# Editing a minibinder against a CHAT domain-containing protein

The target is a CHAT domain-containing protein from Bacteroidota.

Target sequence: MRGFRYIKNIYCLEGNWNTNPNSNQSIKPILELLKTTCGIRYIHIKCDTKTELLKYLRQFTFKRYKNYQILYIAFHGKSNCICTGKYSTTLTEFGEVLENSLDGKIIHFGSCSTLKTTNKHIRDFLNITNADSISGYSKKIDFIDSTALDLLYFKLLQNYKHCTKAQSELLKQNPELNNNLGAIFN

Starting binder: QSFFRKLVKAAKKMANEDKDEKMQAAEIVEKALKYYEKSTKDKKERKDIKDALEELEKLMEKVKKNQ

Co-folded model of the target and the binder:
């Protein structure tokens, strides 16, 4: 078993998953699990609006968060964007806010379908932001399934210096991810 | 202490705190362990995962009965 030699902290922005006020669905439990089991630190911010999303996304670029290598975007998604109520934010808009700000960092979308988009949009995002990786899902996926896979990925990121090794290990362990679940790692 | 044992222990603690939001942690961990069990080639590791899953699933059934 590998030790946690390459600790990468998580800055998480989470939207409202629920149109039903009685539902308490959240990814926050995996952040707490990673803190307890891997010793990571995390910041978790609920964003109900596009304005809040963009505000806290811009704040991630500040020096105080230099030790947070994982930007975790956990919102409802659709093709090429994430949703906040009836408003959406595209990958292009994310790139504009995060311009030249993701060197040595990754961004992961815990959202259905956000990475159902063109190779050009992905390439442009990586070039504009200098991110080491962008990842997420190109298909609809059940919340428990995607959150469990996010947990596994984030745990593997603590085992390896380079995100590409964590990604290849995740895909080796779960070869159906690309075909059945639409997991995308660039 | 293995990562799987730590993971189940953390999920059990969260579920035992009797907060509506914490049952999701157990469900997420159960799914994650099933992915690990499916992929592992190590017989000792697979047995450890199966034991951890059995323990977790017993707790989940108990929590569901009390809701």
């Amino acid at each position: 078993m590998r030790g946690f030699r390459y600790i990468k902290n998580i800055y998480c922005l989470e939207g409202n998953w629920n149109t039903n006020p009685n539902s308490n669905q959240s990814i926050k439990p995996i952040l707490e699990l990673l803190k307890t089991t891997c010793g990571i630190r995390y910041i978790h911010i609920k964003c109900d609006t596009k304005t809040e999303l963009l505000k806290y996304l811009r704040q991630f670029t500040f020096k105080r968060y230099k030790n947070y290598q994982i930007l975790y975007i956990a919102f409802h998604g659709k093709s090429n964007c994430i949703c906040t109520g009836k408003y959406s934010t595209t990958l292009t808009e994310f790139g504009e806010v995060l311009e030249n700000s993701l060197d040595g960092k990754i961004i992961h979308f815990g959202s259905c379908s956000t990475l159902k988009t063109t190779n050009k949009h992905i390439r442009d995002f990586l070039n504009i932001t200098n991110a080491d990786s962008i990842s997420g899902y190109s298909k609809k996926i059940d919340f428990i399934d995607s959150t469990a896979l996010d947990l596994l990925y984030f745990k593997l990121l603590q085992n390896y210096k380079h995100c590409t090794k964590a990604q290849s290990e995740l895909l080796k362990q779960n070869p159906e991810l690309n075909n059945n679940l639409g997991a995308i790692f660039n | 202490q293995s990562f799987f044992r730590k993971l189940v222990k953390a999920a059990k603690k969260m579920a035992n705190e009797d907060k509506d939001e914490k049952m999701q942690a157990a469900e997420i961990v159960e799914k994650a362990l099933k992915y690990y069990e499916k992929s592992t080639k190590d017989k000792k590791e697979r047995k450890d995962i199966k034991d951890a899953l059995e323990e977790l699933e017993k707790l989940m059934e108990k929590v569901k009965k009390n809701q």

Every structure and outcome here is predicted, and none comes from measurement.

## Variant 1

If the starting binder is given Lys6 to Arg, Ala11 to Leu and Tyr35 to Phe, it will likely bind the target better.

On the binder's second helix, Tyr35 lies against target Leu149, Leu152 and Asn174. Phe35 keeps both leucines and trades the asparagine for Ala148 and Leu181, nonpolar surroundings that plausibly suit a ring without a hydroxyl. On the first helix, Arg6 touches target Thr37 more lightly than lysine does, and Leu11, like alanine, only grazes target Leu33. No edit can be credited alone. All three carry forward, making this variant the template for further edits.

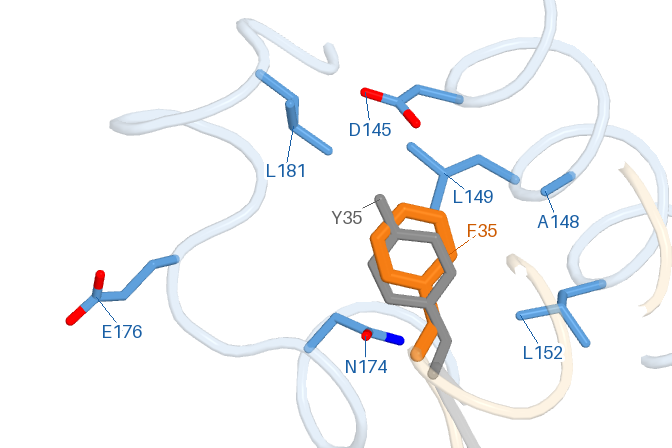
Tyr35 to Phe near target Leu149, Leu152 and Leu181, with the old side chain gray, the new one orange and target residues blue. Only one of the repeated predictions is pictured each time, with dashes for its possible hydrogen bonds; the text counts only contacts that most of the models share.

## Variant 2

For the variant with Phe3 to Leu, Asp20 to Leu and Ile28 to Asp, the predicted strength of binding shrinks sharply.

No reliable bound arrangement emerges. In the template, binder Phe3 rests on target Thr37 and Lys155, Asp20 brushes target Asn24, and Ile28 sits among target Ile30, Ile144, Thr147 and Ala148. Burying a carboxylate in that largely nonpolar patch is a plausible cause, though the other edits may contribute. The template stays.

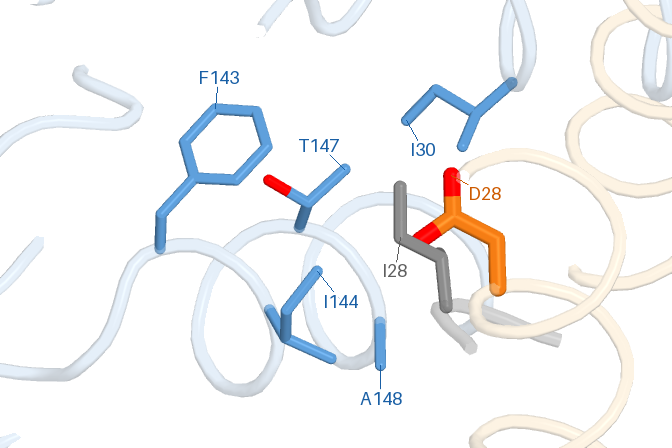
Ile28 to Asp, overlaid on the template's pose, near target Ile30, Ile144, Thr147 and Ala148.

## Variant 3

With Tyr36 to Trp and Leu59 to Tyr, the variant's engagement with the target likely intensifies.

Binder Tyr36 leans on target Gln173, whereas Trp36 lays its larger ring against target Leu152 and Leu156. Position 59, on the binder's third helix, makes no lasting target contact with either residue. Covering the leucines may help, but an indirect effect of Tyr59 cannot be excluded. This variant becomes the template.

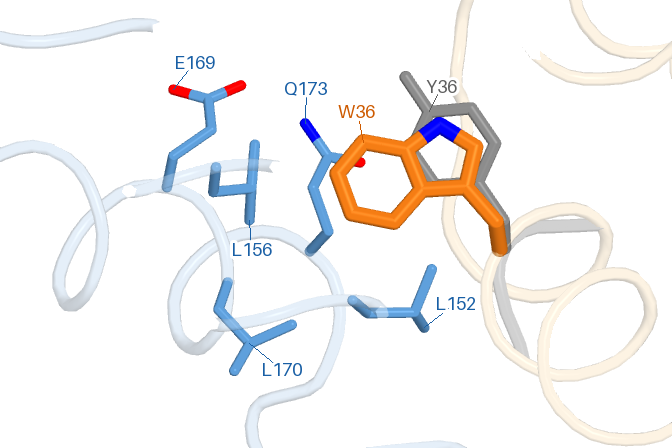
Tyr36 to Trp near target Leu152, Leu156 and Gln173.

## Variant 4

The variant with Ala25 to Thr and Val29 to Leu shows a predicted affinity loss.

Both edits enlarge side chains on the binder's second helix. Thr25 meets target Pro29 as alanine does, while position 29 shifts from grazing target Leu33 to grazing Leu151. Binder Leu7 loses its hold on those same leucines and meets target Thr37 instead, suggesting that added bulk disturbs the neighboring fit. Neither edit is kept.

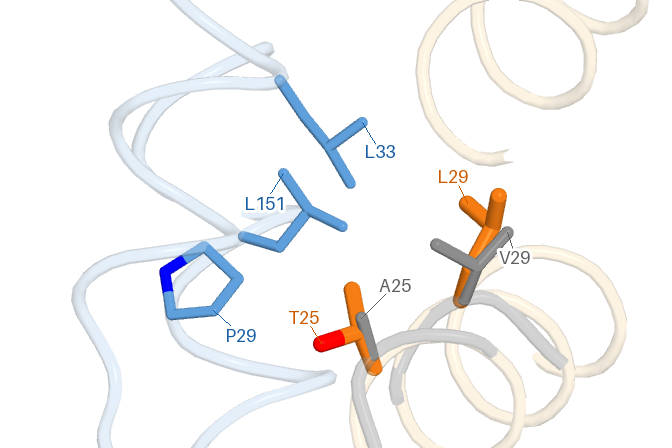
Ala25 to Thr and Val29 to Leu near target Pro29, Leu33 and Leu151.

## Variant 5

As a result of Ile28 to Val, Trp36 to Glu and Ser39 to Ala, predicted affinity is neither appreciably gained nor lost.

Binder Val28, still branched and nonpolar, retains isoleucine's contacts with target Ile144, Thr147 and Ala148. Glu36 keeps target Leu152 but gives up Leu156. Ala39 stays against target Gln173 without serine's hydrogen bond to Asn174. Neither the tryptophan ring nor that bond appears essential. The template is unchanged.

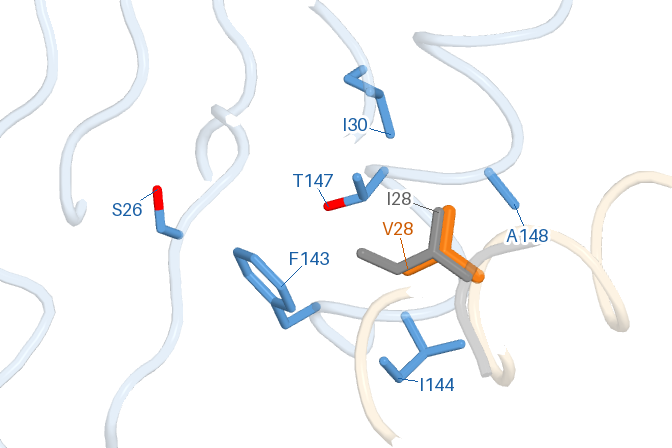
Ile28 to Val near target Ile144, Thr147 and Ala148.

## Variant 6

Given Glu27 to Gln, Lys31 to Met and Ser39 to Ala, the binder will likely bind the target about as well as the template does.

Binder Gln27 rests on target Ile144 just as glutamate does. Met31 gives up lysine's salt bridge to target Asp145 but stays against Ala148, and Ala39 again drops the bond to target Asn174. The salt bridge seems dispensable, perhaps because methionine preserves a long, flexible chain beside the alanine. These edits are set aside.

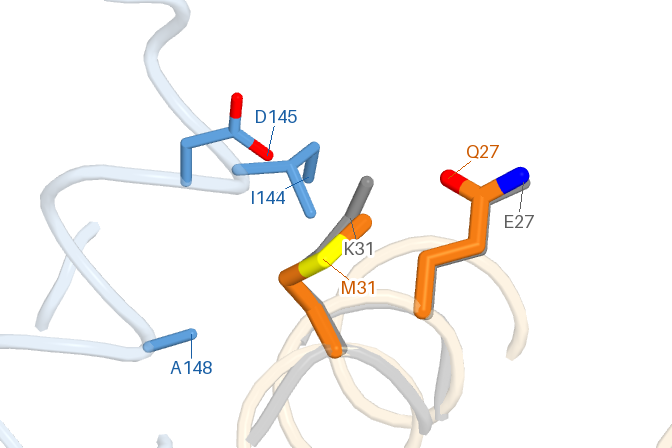
Lys31 to Met and Glu27 to Gln near target Ile144, Asp145 and Ala148.

## Variant 7

With Ile28 to Met and Lys31 to His, the expected strength of binding falls.

Binder Met28 keeps target Ile144 and Thr147 but exchanges Ala148 for Phe143. His31 replaces the salt bridge to target Asp145 with a hydrogen bond and moves from Ala148 to Ile144. Since variant 6 tolerates losing the salt bridge, the withdrawal of both side chains from target Ala148 is the more plausible explanation, though their effects are not separated. The template stays.

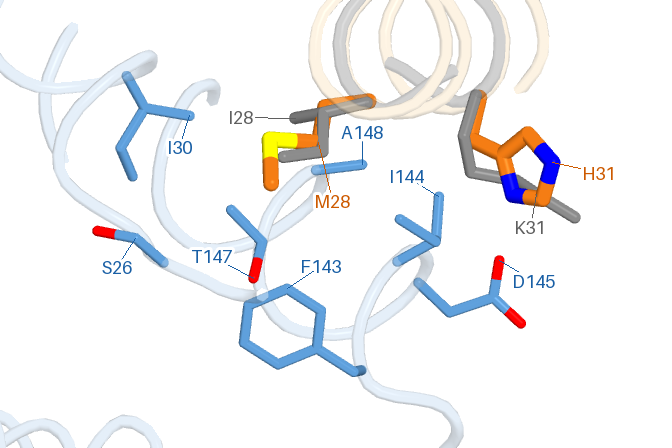
Ile28 to Met and Lys31 to His near target Phe143, Ile144, Asp145 and Ala148.

## Variant 8

After Arg6 to Leu and Ser39 to Thr, engagement with the target likely remains steady.

In the current template, binder Arg6 hydrogen-bonds to the backbone of target Thr37, a residue that Leu6 only skims. Thr39 stays against target Gln173 and bonds to its backbone in place of serine's bond to Asn174. Such polar contacts may add little because water competes for them. Neither edit is adopted.

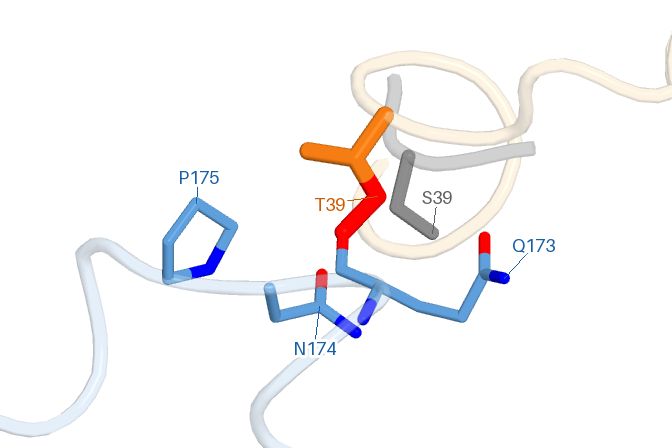
Ser39 to Thr near target Gln173 and Asn174.

## Variant 9

Leu7 to Thr with Phe35 to Trp gives predicted affinity roughly on a par with the template.

Binder Thr7 keeps leucine's contact with target Leu33 but no longer reaches Leu151. Trp35 covers the same target residues as phenylalanine: Asp145, Ala148, Leu149, Leu152 and Leu181. The salt bridge from binder Lys38 to target Glu176 disappears. The site seems to have room for a larger aromatic ring, but the template stays.

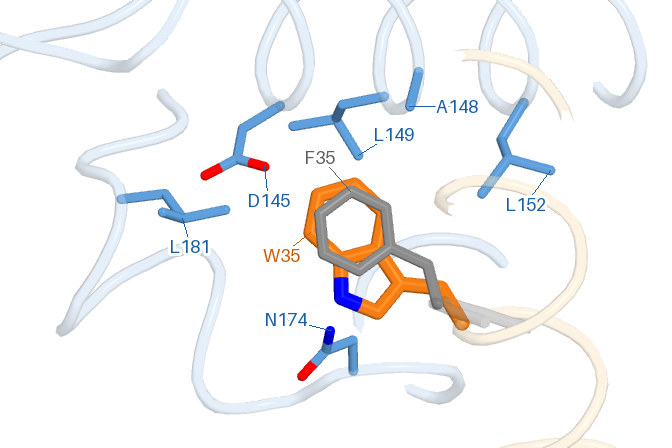
Phe35 to Trp near target Ala148, Leu149, Leu152 and Leu181.

## Variant 10

Met14 to Gln and Ser39 to Ala leave predicted affinity essentially where it is.

From a binder loop, Met14 lies across target Pro29, Glu32 and Leu33. Gln14, of similar length, keeps the latter two and hydrogen-bonds to the backbone of Pro29, which may offset its greater polarity. Ala39 retains target Gln173 and loses the bond to Asn174. Neither edit carries forward.

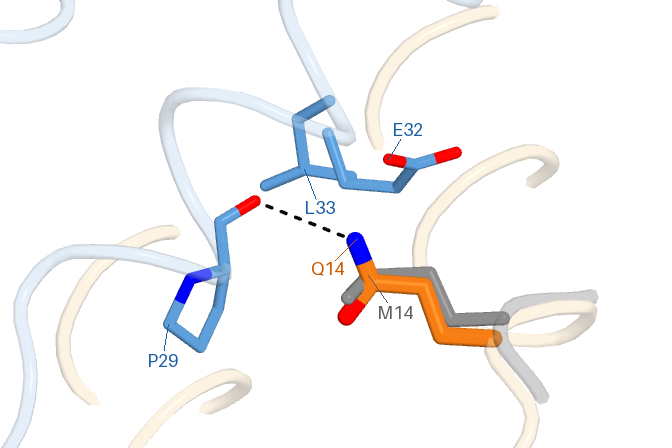
Met14 to Gln near target Pro29, Glu32 and Leu33.

## Variant 11

If the template receives Glu21 to Thr and Glu27 to Phe, it will likely bind the target much the same.

Binder Glu21 hardly reaches target Asn24, while Thr21 forms a hydrogen bond with it. Phe27 takes over glutamate's contact with target Ile144. Both changes look chemically favorable, so these contacts do not explain the lack of gain. The template stands.

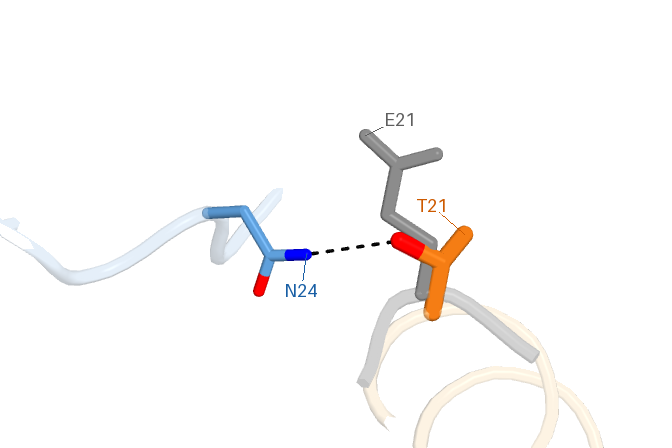
Glu21 to Thr beside target Asn24.

## Variant 12

For the variant with Leu11 to Phe, Glu21 to Lys and Ala32 to Asn, the computed strength of binding drops steeply.

The binder cannot be placed on the target with confidence. In the template, Leu11 and Glu21 only brush target Leu33 and Asn24, respectively, whereas Ala32 fits against target Ala148 and Leu152. A larger, polar asparagine could crowd this nonpolar spot, although the bulkier Phe11 or the charge reversal at binder position 21 may also matter. All three edits are dropped.

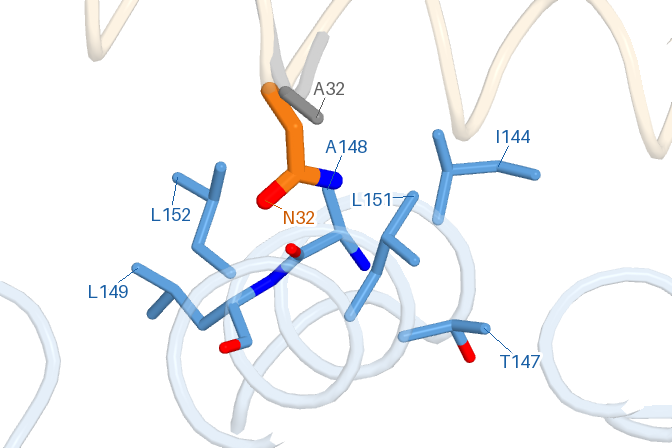
Ala32 to Asn, overlaid on the template's pose, near target Ala148 and Leu152.

## Variant 13

With Met14 to Gln and Met60 to Gln, the variant's engagement with the target likely holds level.

Binder Gln14 again bonds to the backbone of target Pro29 while keeping methionine's contacts with Glu32 and Leu33. Position 60, on the binder's third helix, has no stable target contact before or after. Together with variant 10, this suggests that position 14 accepts either side chain. The template is retained.

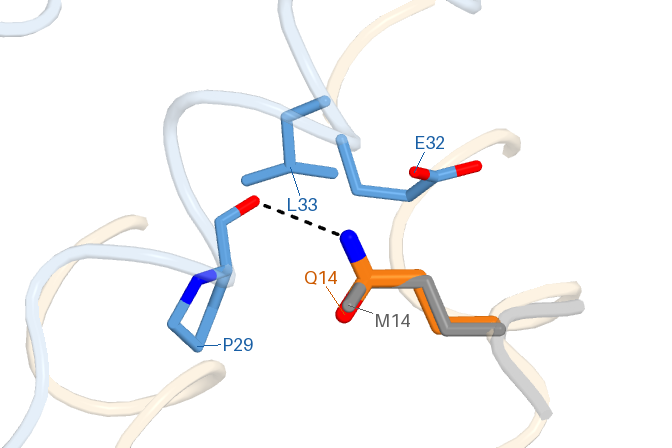
Met14 to Gln beside target Pro29, Glu32 and Leu33.

## Variant 14

The variant with Trp36 to Glu and Ser39 to Ala shows approximate parity in predicted affinity.

Binder Glu36 holds target Leu152 but releases Leu156, and Ala39 holds target Gln173 but loses the bond to Asn174. This is variant 5 without its Val28, so valine and isoleucine appear interchangeable in this setting. The result also cautions against crediting variant 3's gain to tryptophan alone. The template stays.

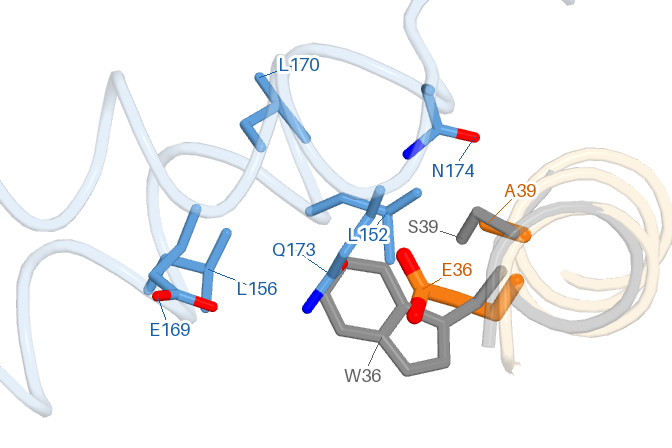
Trp36 to Glu and Ser39 to Ala near target Leu152, Leu156, Gln173 and Asn174.

## Variant 15

As a result of Phe35 to Trp and Ser39 to Ala, little affinity is predicted to be gained or lost.

Binder Trp35 keeps phenylalanine's contacts and extends to target Leu177, while Ala39 again forgoes the bond to target Asn174. Phenylalanine may already cover the useful part of this leucine-rich surface. Neither edit is kept.

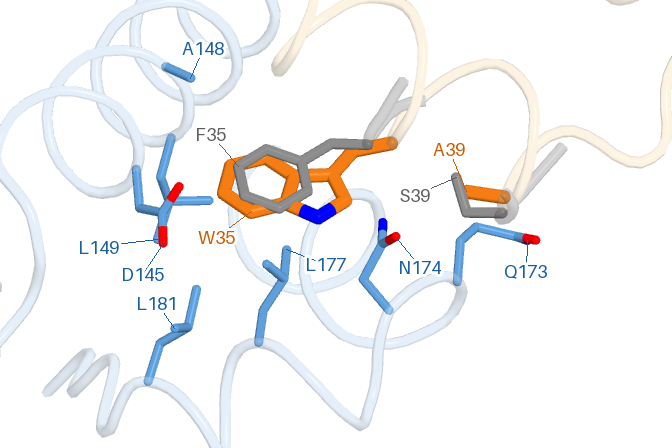
Phe35 to Trp and Ser39 to Ala near target Leu149, Asn174, Leu177 and Leu181.

## Variant 16

Given Gln24 to Met, Phe35 to Trp and Lys38 to Glu, the binder will likely bind the target with little difference.

Binder Met24 keeps target Gln25 and Phe143, and rests against Ser26 where glutamine bonds to its backbone. Trp35 gains target Leu177 but loses Leu152. Glu38 abandons lysine's salt bridge to target Glu176 and finds no lasting partner. Tolerance of this charge reversal suggests that the bridge contributes little. The template is unchanged.

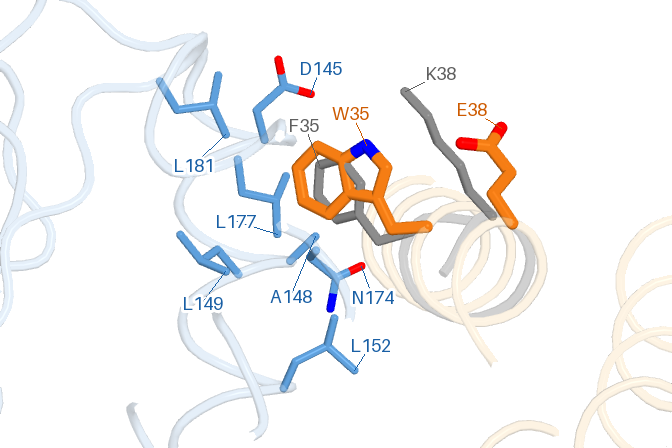
Phe35 to Trp and Lys38 to Glu, with target Leu149, Leu152, Leu177 and Leu181.

## Variant 17

For the variant with Gln24 to Ala, Ile28 to Lys and Phe35 to Lys, the predicted strength of binding collapses.

No dependable model of the complex results. Ala24 removes most of the binder side chain that meets target Gln25, Ser26 and Phe143. The lysines put charges where binder Ile28 covers target Ile144 and Ala148, and where Phe35 covers target Leu149, Leu152 and Leu181. Burying those charges is probably costly, though no edit is isolated. None carries forward.

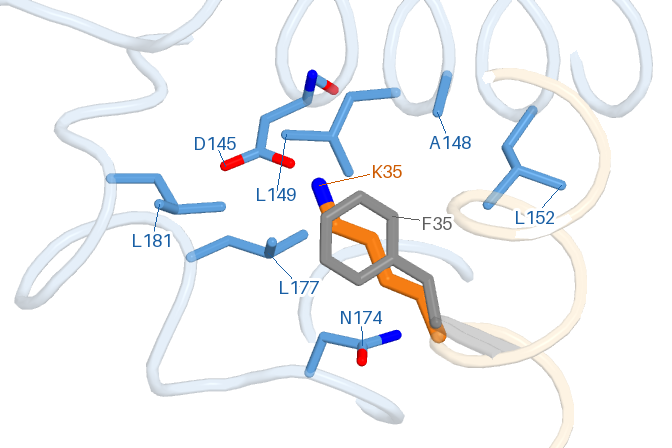
Phe35 to Lys, overlaid on the template's pose, near target Leu149, Leu152 and Leu181.

## What the target wants from a binder

The best design is variant 3, which carries Lys6 to Arg, Ala11 to Leu, Tyr35 to Phe, Tyr36 to Trp and Leu59 to Tyr. It is predicted to bind far better than the start, with a confidently modelled interface.

Final binder: QSFFRRLVKALKKMANEDKDEKMQAAEIVEKALKFWEKSTKDKKERKDIKDALEELEKYMEKVKKNQ

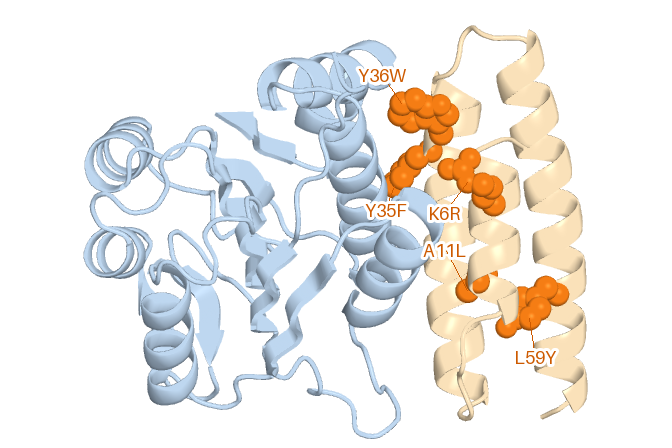
The whole final complex, with the target pale blue, the binder pale orange and side chains that differ from the start as orange spheres.

The predictions favor a nonpolar strip on the binder's second helix, facing the target from Ile144 to Leu152 and reaching Leu181. They favor isoleucine or valine at binder position 28, a small alanine at 32, and phenylalanine or tryptophan at 35. Lysine or methionine at 31 keeps target Ala148 covered. On the first helix, binder Phe3, Leu7 and Ala10 add packing around target Leu33, Thr36 and Thr37, though threonine is tolerated at 7.

Binder positions 6, 14, 24, 27, 36, 38 and 39 accept varied chemistry, and no single salt bridge or hydrogen bond tested appears essential.

The predictions argue against charge at binder positions 28 and 35, a larger polar residue at 32, added bulk at 25 and 29 together, and methionine at 28 paired with histidine at 31. Each of these cautions is inferred from variants with several edits.